# Fitting a minibinder to hydrogenase 2 maturation protease

How can a binder cover greasy side chains without stranding the charges beside them? This largely helical site on hydrogenase 2 maturation protease mixes leucine, valine and methionine with acidic residues and an arginine, which need water or polar partners.

Target sequence: MERSMDICIIGVGNILMQDEGIGPKIAEILRKNYTFEPNIEIIDGGTLGLDLLPYIEKYKKIIIIDVVDFGKEPGFIKILRGEEIPPYLKTKLSVHHVGVQDLLEVARLMGYMPEELVLAGIQPESIDLGLDLSPTMVGKLNELIEEILKILNNWGIKCVLQSLQE

Starting 89-residue minibinder: SIFDEEELQEILESGDFEKIGNKLLVLILLYVQKNLPEKRKEAAEDLRFVVEYFAENYGLSEEAREKKLKLLEKFEKGEDVTEEDLKVN

Modelled complex:
């Protein structure tokens, strides 16, 4: 079993831009509605960009949750490991100023890559100004959460849904 | 060196010019100025080596080379880069 703080989930995205807020939204749901044994770190990465590098360096296993332009239908979910993230995603991967591809390029070159890095990506429907997720993203929340829980389970984390308190 | 030695060697051997684009260079400088200020000169020197290597071995244009070297010189002398440097270059 890894140390309780060797694992970090980072929800990335801008909550002001509709579907771009799905990463932080899922991070909040995981933090509020689940317990994890051993414990893990869950952060709202927002639009931090390069300021995420200290977290990548600090933890041995990282899950990044973000919208990704896969060129697929809205709501398409794909789980990518660090070495499996294809270069062809570079042109449309980021809907942020500093995207996950940019972050990984810097991290790799500087030797900050964790033992395991996973990108849990979902194709957005709408990224206009707005606080609400599109109906497509709302309909995919549980499926994306289940994919993340599978990863954590494979890493030896027991994930238990707790009573809703908000 | 600020770089992981194996990763640097792999990039230099691959000839992947996208990895040494202006965006990556600026991102590294932004990180160094905020988090590793004591390594400012080392970073500038390491990046200069990479830029010259690609110019010599993989056909970086003289204009692109000079632009990158000028940015590194300013950085080495203490001028900080900004996120604005990411967007147009």
């Amino acid at each position: 079993m890894e140390r309780s703080m060797d694992i970090c989930i980072i929800g990335v995205g801008n909550i002001l831009m509709q579907d771009e807020g799905i990463g932080p939204k899922i991070a909040e749901i995981l933090r509020k509605n689940y317990t994890f044994e051993p414990n893990i770190e869950i952060i709202d990465g927002g639009t931090l960009g390069l300021d995420l590098l200290p977290y990548i360096e600090k933890y041995k296993k990282i899950i990044i949750i973000d919208v990704v332009d896969f060129g697929k239908e809205p709501g398409f979910i794909k789980i990518l490991r660090g070495e499996e993230i294809p270069p062809y995603l570079k042109t449309k991967l980021s809907v942020h100023h500093v995207g996950v591809q940019d972050l990984l390029e810097v991290a790799r070159l500087m030797g900050y890559m964790p033992e395991e890095l996973v990108l849990a990506g979902i194709q957005p429907e709408s990224i206009d100004l707005g606080l609400d997720l599109s109906p497509t993203m709302v309909g995919k929340l549980n499926e994306l959460i289940e994919e993340i829980l599978k990863i954590l389970n494979n890493w030896g984390i027991k994930c238990v849904l707790q009573s809703l308190q908000e | 060196s600020i770089f992981d030695e194996e990763e640097l060697q792999e990039i230099l051997e691959s000839g992947d010019f996208e990895k040494i684009g202006n965006k990556l260079l600026v991102l590294i400088l932004l990180y160094v100025q905020k988090n590793l200020p004591e390594k400012r000169k080392e970073a500038a020197e390491d990046l200069r080596f990479v830029v010259e290597y690609f110019a010599e071995n993989y056909g970086l244009s003289e204009e692109a080379r000079e632009k990158k070297l000028k940015l590194l010189e300013k950085f080495e002398k203490g001028e900080d880069v900004t996120e604005e440097d990411l967007k147009v270059n």

All structures and binding effects here come from computation rather than experiment. Each round mutates the parent, meaning the best binder so far, and is judged against it.

## Round 1

Is the F3L+E7V+L27Y variant predicted to be the better binder? Yes, and it becomes the parent.

On binder helix 2, Tyr27 keeps leucine's contacts with target Leu50, Asp102 and Val106 and also reaches Val98. On helix 1, Val7 adds target Leu109 to the existing Arg108 contact, while the binder's loop residue 3 stays against Leu109. Wider hydrophobic coverage may explain the gain, although binder Leu24 and Ile28 lose target Val106 and no single mutation can take the credit.

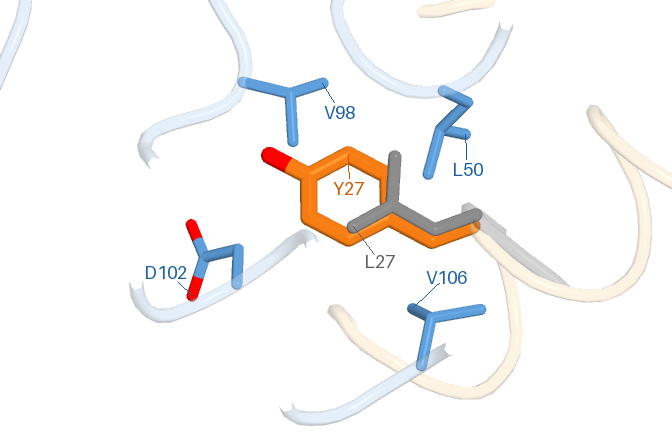
L27Y beside target Leu50, Val98, Asp102 and Val106, with the old side chain gray, the new one orange and target residues blue. Throughout, dashed lines are the polar contacts of just the one model drawn; a bond that most other predictions lack is treated as absent in the text.

## Round 2

Is D4Y+K23N+Y27W expected to bind the target worse? Yes, far worse, so the parent stays.

In the parent, Asp4 makes a backbone hydrogen bond with target Leu109, and Lys23 forms a salt bridge with target Asp102. Asparagine removes that positive charge, and tryptophan may crowd the space held by binder Tyr27. The variant cannot be placed reliably on the target, leaving the cause uncertain.

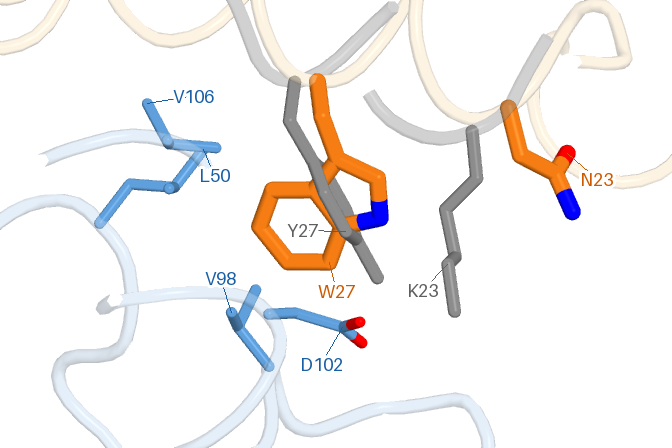
Y27W and K23N laid onto the parent's pose, near target Leu50, Val98, Asp102 and Val106.

## Round 3

How would you describe the impact of V7A+L24V+Y27W on binding? Strongly negative, by prediction, and the variant is dropped.

Binder Ala7 retains valine's partners, but Val24 only grazes target Glu105 and Leu109, where leucine sat snugly. Binder Trp27 gains target Gly49 and loses Asp102. Thinner packing at position 24 or an ill-fitting ring at 27 could be responsible.

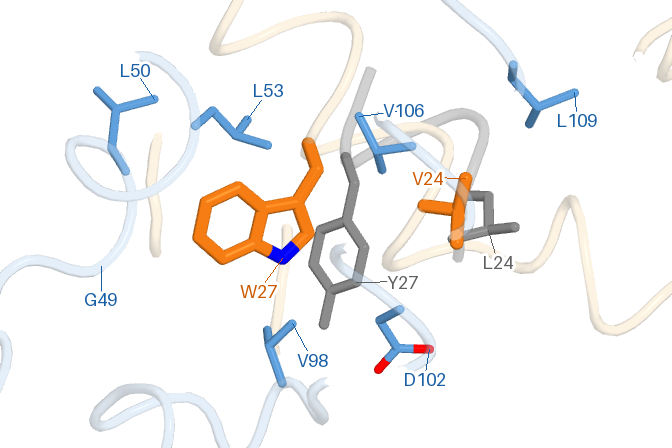
Y27W and L24V among target Gly49, Leu50, Val98, Asp102, Val106 and Leu109.

## Round 4

Can I order K23R+L24R+N35K without worrying about losing binding? Yes, binding is predicted to hold steady, though the parent is kept.

Binder Arg23 preserves the salt bridge to target Asp102, and Arg24 adds another while lying along target Glu105, Val106 and Leu109. Binder Lys35 merely brushes target Asp51. The cost of stripping water from arginine may offset the extra charge pair.

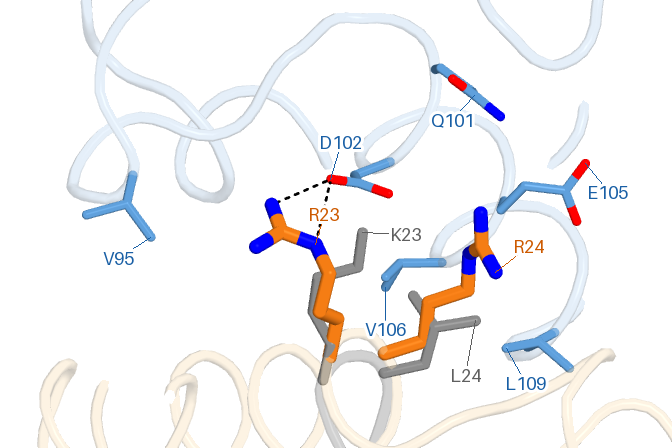
L24R and K23R near target Asp102, Glu105, Val106 and Leu109.

## Round 5

Is I2M+L3F+L24P predicted to improve on the parent? No, it is predicted far worse and is discarded.

The parent's Ile2, Leu3 and Leu24 all lie near target Leu109, but the variant finds no dependable binding position. Proline is the natural suspect, since it lacks the backbone hydrogen-bond donor that helix 2 normally uses. The two loop mutations may also contribute.

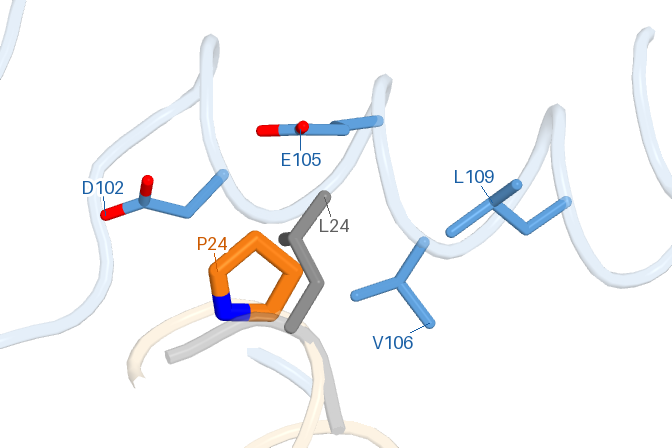
L24P with target Asp102, Glu105, Val106 and Leu109.

## Round 6

Is the N35Y variant going to bind worse? No, it is predicted to bind better and becomes the parent.

On binder helix 2, Asn35 hardly reaches target Asp51 and Pro54. Tyrosine rests against both and hydrogen-bonds to Asp51, while binder Leu30 gains contact with target Leu50. This lone mutation suggests that a ring with a polar tip suits a patch where a proline sits beside an acid.

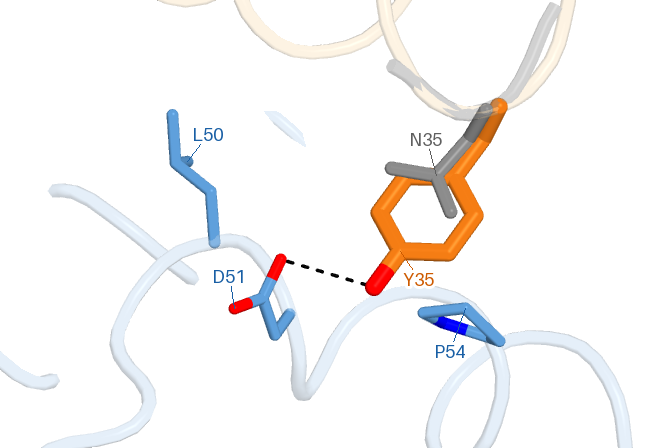
N35Y beside target Leu50, Asp51 and Pro54.

## Round 7

What impact does L3R+D4P+Y27F have on binding? A strongly negative one is predicted, so the parent stands.

No trustworthy complex emerges. Arginine puts a charge where binder Leu3 meets target Leu109, proline constrains the loop that hydrogen-bonds to that same leucine, and phenylalanine removes the hydroxyl of binder Tyr27. Any of these could matter.

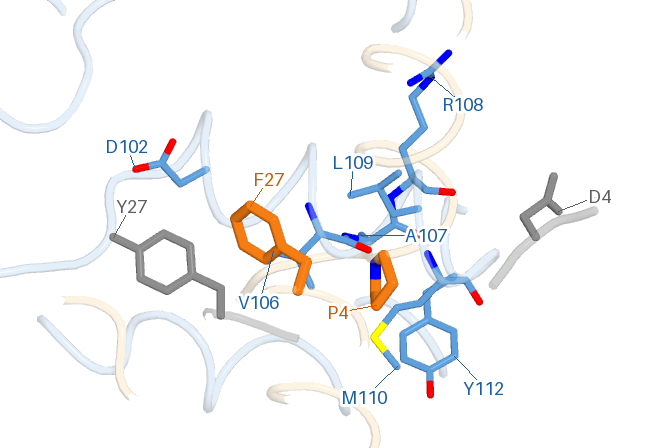
Y27F and D4P laid onto the parent's pose, with target Asp102, Val106, Arg108, Leu109 and Met110.

## Round 8

Can I order V88I without sacrificing binding? Yes, predicted binding is about the same, but the mutation is not carried forward.

Neither valine nor isoleucine makes lasting contact with the target from this loop at the binder's end, so an extra carbon probably has little to act on.

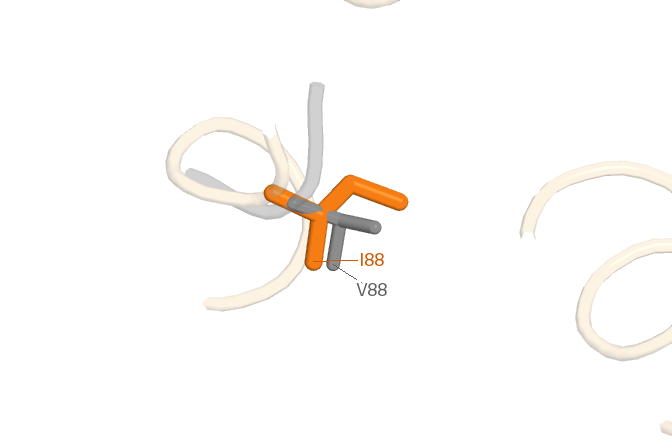
V88I, with no target residue close enough to be drawn.

## Round 9

Is I11V predicted to make a better binder? No, a comparable one, and the parent remains.

On binder helix 1, Ile11 only skims target Leu109, and valine does likewise. Trimming so marginal a contact appears to cost little.

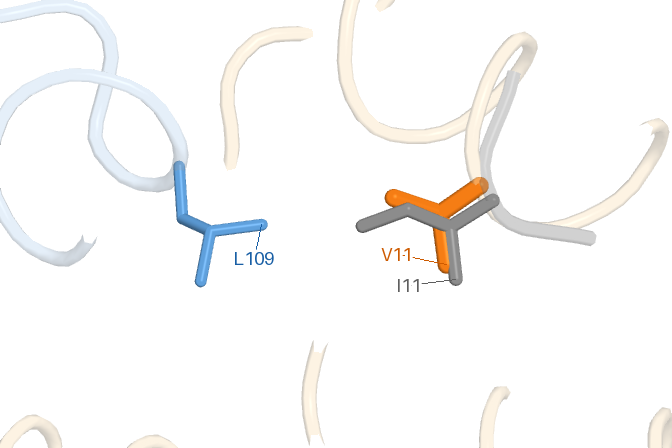
I11V near target Leu109.

## Round 10

Is I2V going to weaken binding? No, it is expected to bind about equally, leaving the parent in place.

Either side chain in the binder's opening loop lies at the fringe of target Leu109 and Met110. The swap preserves a branched, nonpolar shape and seems to disturb little.

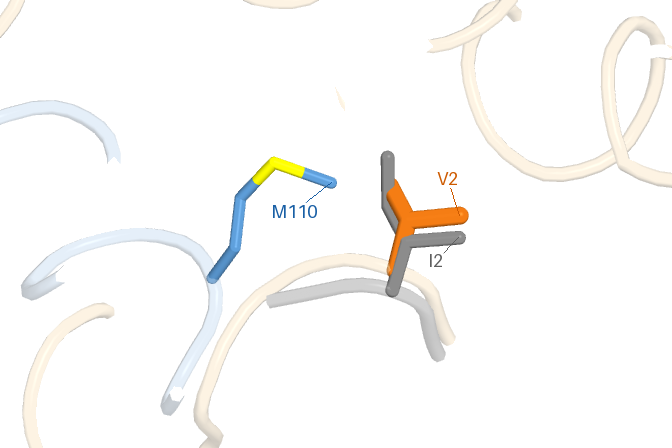
I2V near target Met110.

## Round 11

How would you describe the effect of I20E? Negative for predicted binding, so it is rejected.

The binder's loop residue Ile20 leans on target Leu109. Glutamate gives up that contact, and binder Ile28 loses its hold on the same leucine. A carboxylate is presumably a poor substitute in this hydrophobic cluster.

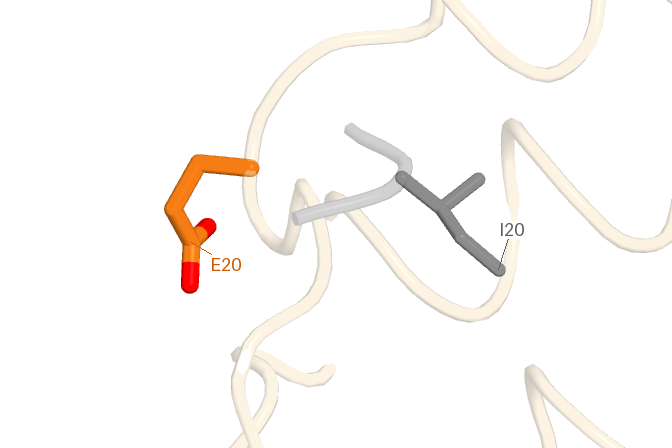
I20E, with the parent laid onto the new pose and no target residue close enough to be drawn.

## Round 12

Can I order D4M and count on keeping binding? No, predicted binding drops sharply, and the parent keeps Asp4.

That loop residue touches target Gly111 and hydrogen-bonds to target Leu109, whereas the variant has no reliable placement. The bond joins two backbones, so the contacts alone do not explain the loss. Aspartate may support the loop's shape, which would also fit the poor results of variants carrying tyrosine or proline here.

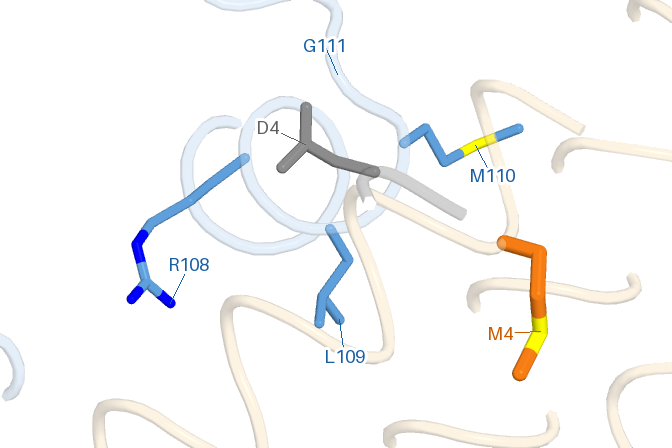
D4M laid onto the parent's pose, beside target Arg108, Leu109, Met110 and Gly111.

## Round 13

Is Y27L+Y35N+A64S predicted to be the better binder? No, it is predicted worse and is set aside.

Binder Leu27 no longer reaches target Val98, and Asn35 surrenders the hydrogen bond to target Asp51 and the packing against Pro54. Position 64, on binder helix 4, has no steady contact either way. New contacts elsewhere, including target His96 and His97, evidently do not compensate. Undoing round 6 could suffice to explain the decline, so the share due to Y27L is unknown.

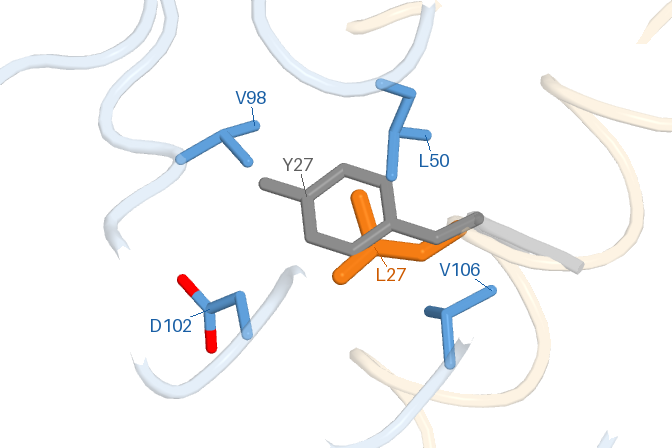
Y27L with target Leu50, Val98, Asp102 and Val106.

## Round 14

Is L24F+L36Q going to bind the target worse? No, the prediction is better binding, and it becomes the parent.

Binder Phe24 keeps leucine's contacts with target Glu105 and Leu109 and extends to Asp102 and Val106. In the loop after helix 2, Gln36 turns a glancing contact into a hydrogen bond with target Tyr112. Binder Ile28 also gains target Met110, and binder Tyr31 hydrogen-bonds to target Glu57. Broader packing and new polar pairings may both help, but their effects cannot be separated.

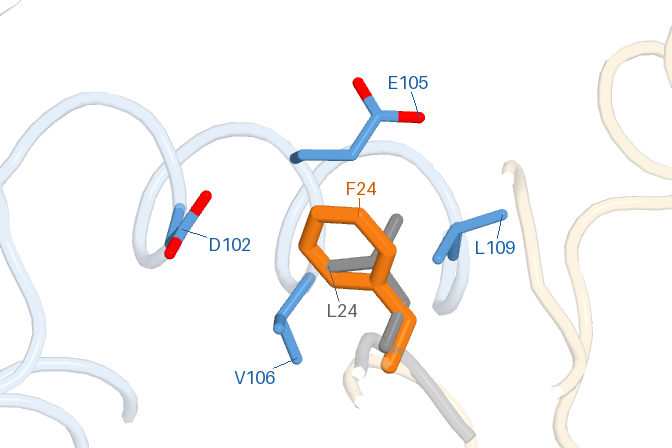
L24F beside target Asp102, Glu105, Val106 and Leu109.

## Round 15

What is the impact of Y31R+Q36A on binding? Severely negative, as computed, so the parent is retained.

The parent's Tyr31 nestles against target Leu53, Pro54, Met110 and Tyr112 while bonding to Glu57. Arginine probably fills that largely nonpolar space poorly, and alanine cannot make the side-chain hydrogen bond of binder Gln36. With no convincing bound arrangement for the variant, both explanations remain tentative.

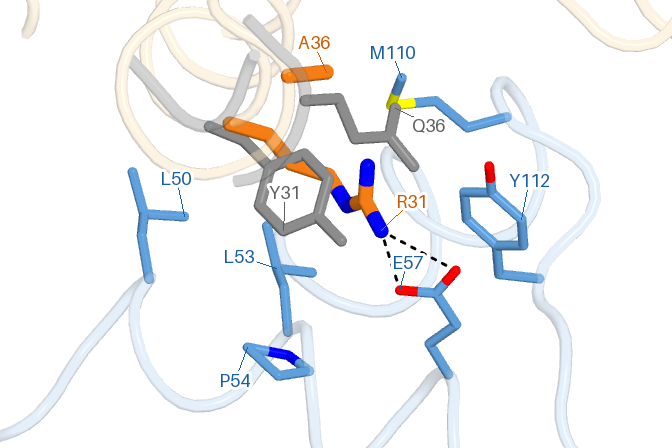
Y31R and Q36A near target Leu53, Pro54, Glu57, Met110 and Tyr112.

## Round 16

Can I order K19E without worrying about binding? No, binding is predicted to drop, and the mutation is not kept.

The binder's loop residue Lys19 only brushes target Glu105 and Leu109. Glutamate gains a salt bridge with target Arg108 but also presses close to Glu105. Repulsion between the acids plausibly outweighs the new pairing.

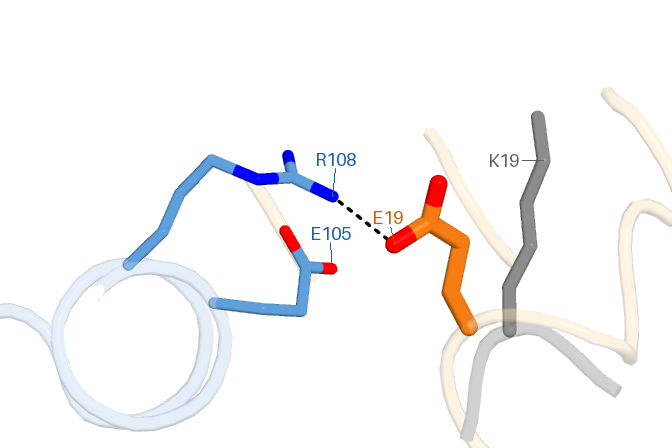
K19E with target Glu105 and Arg108.

## What this target wants from a binder

The best design comes from round 14 and carries F3L+E7V+L24F+L27Y+N35Y+L36Q. It is predicted to bind far better than the starting design, with a confidently modelled interface.

Final sequence: SILDEEVLQEILESGDFEKIGNKFLVYILLYVQKYQPEKRKEAAEDLRFVVEYFAENYGLSEEAREKKLKLLEKFEKGEDVTEEDLKVN

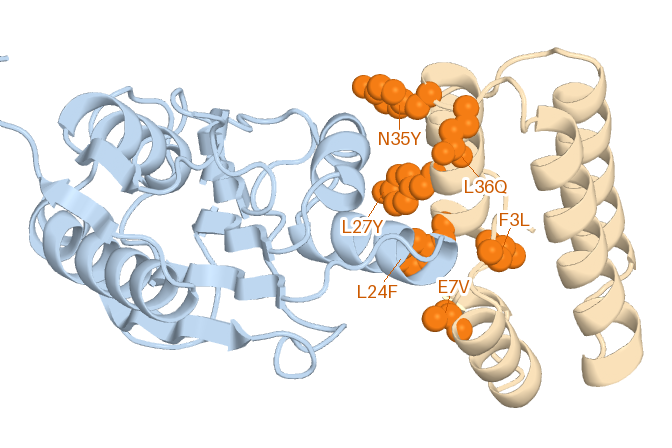
The final complex, with the target pale blue, the binder pale orange and side chains that differ from the start as orange spheres.

The predictions favor an aromatic face on binder helix 2. Phe24 and Tyr27 cover the region around target Val106, while binder Tyr31 and Tyr35 combine packing with hydrogen bonds to target Glu57 and Asp51. Of these, only Tyr35 has its benefit shown in isolation. Binder Lys23 and Lys34 supply positive partners for target Asp102 and Asp51, and binder Gln36 offers a polar partner to target Tyr112.

They also favor nonpolar side chains at binder positions 7, 20 and 28, around target Leu109, and keeping aspartate at position 4. Conservative swaps at binder positions 2, 11 and 88 make little predicted difference. Glutamate at binder position 19 or 20 is best avoided. On the less direct evidence of combined mutations, so are valine or proline at 24, tryptophan at 27 and arginine at 31.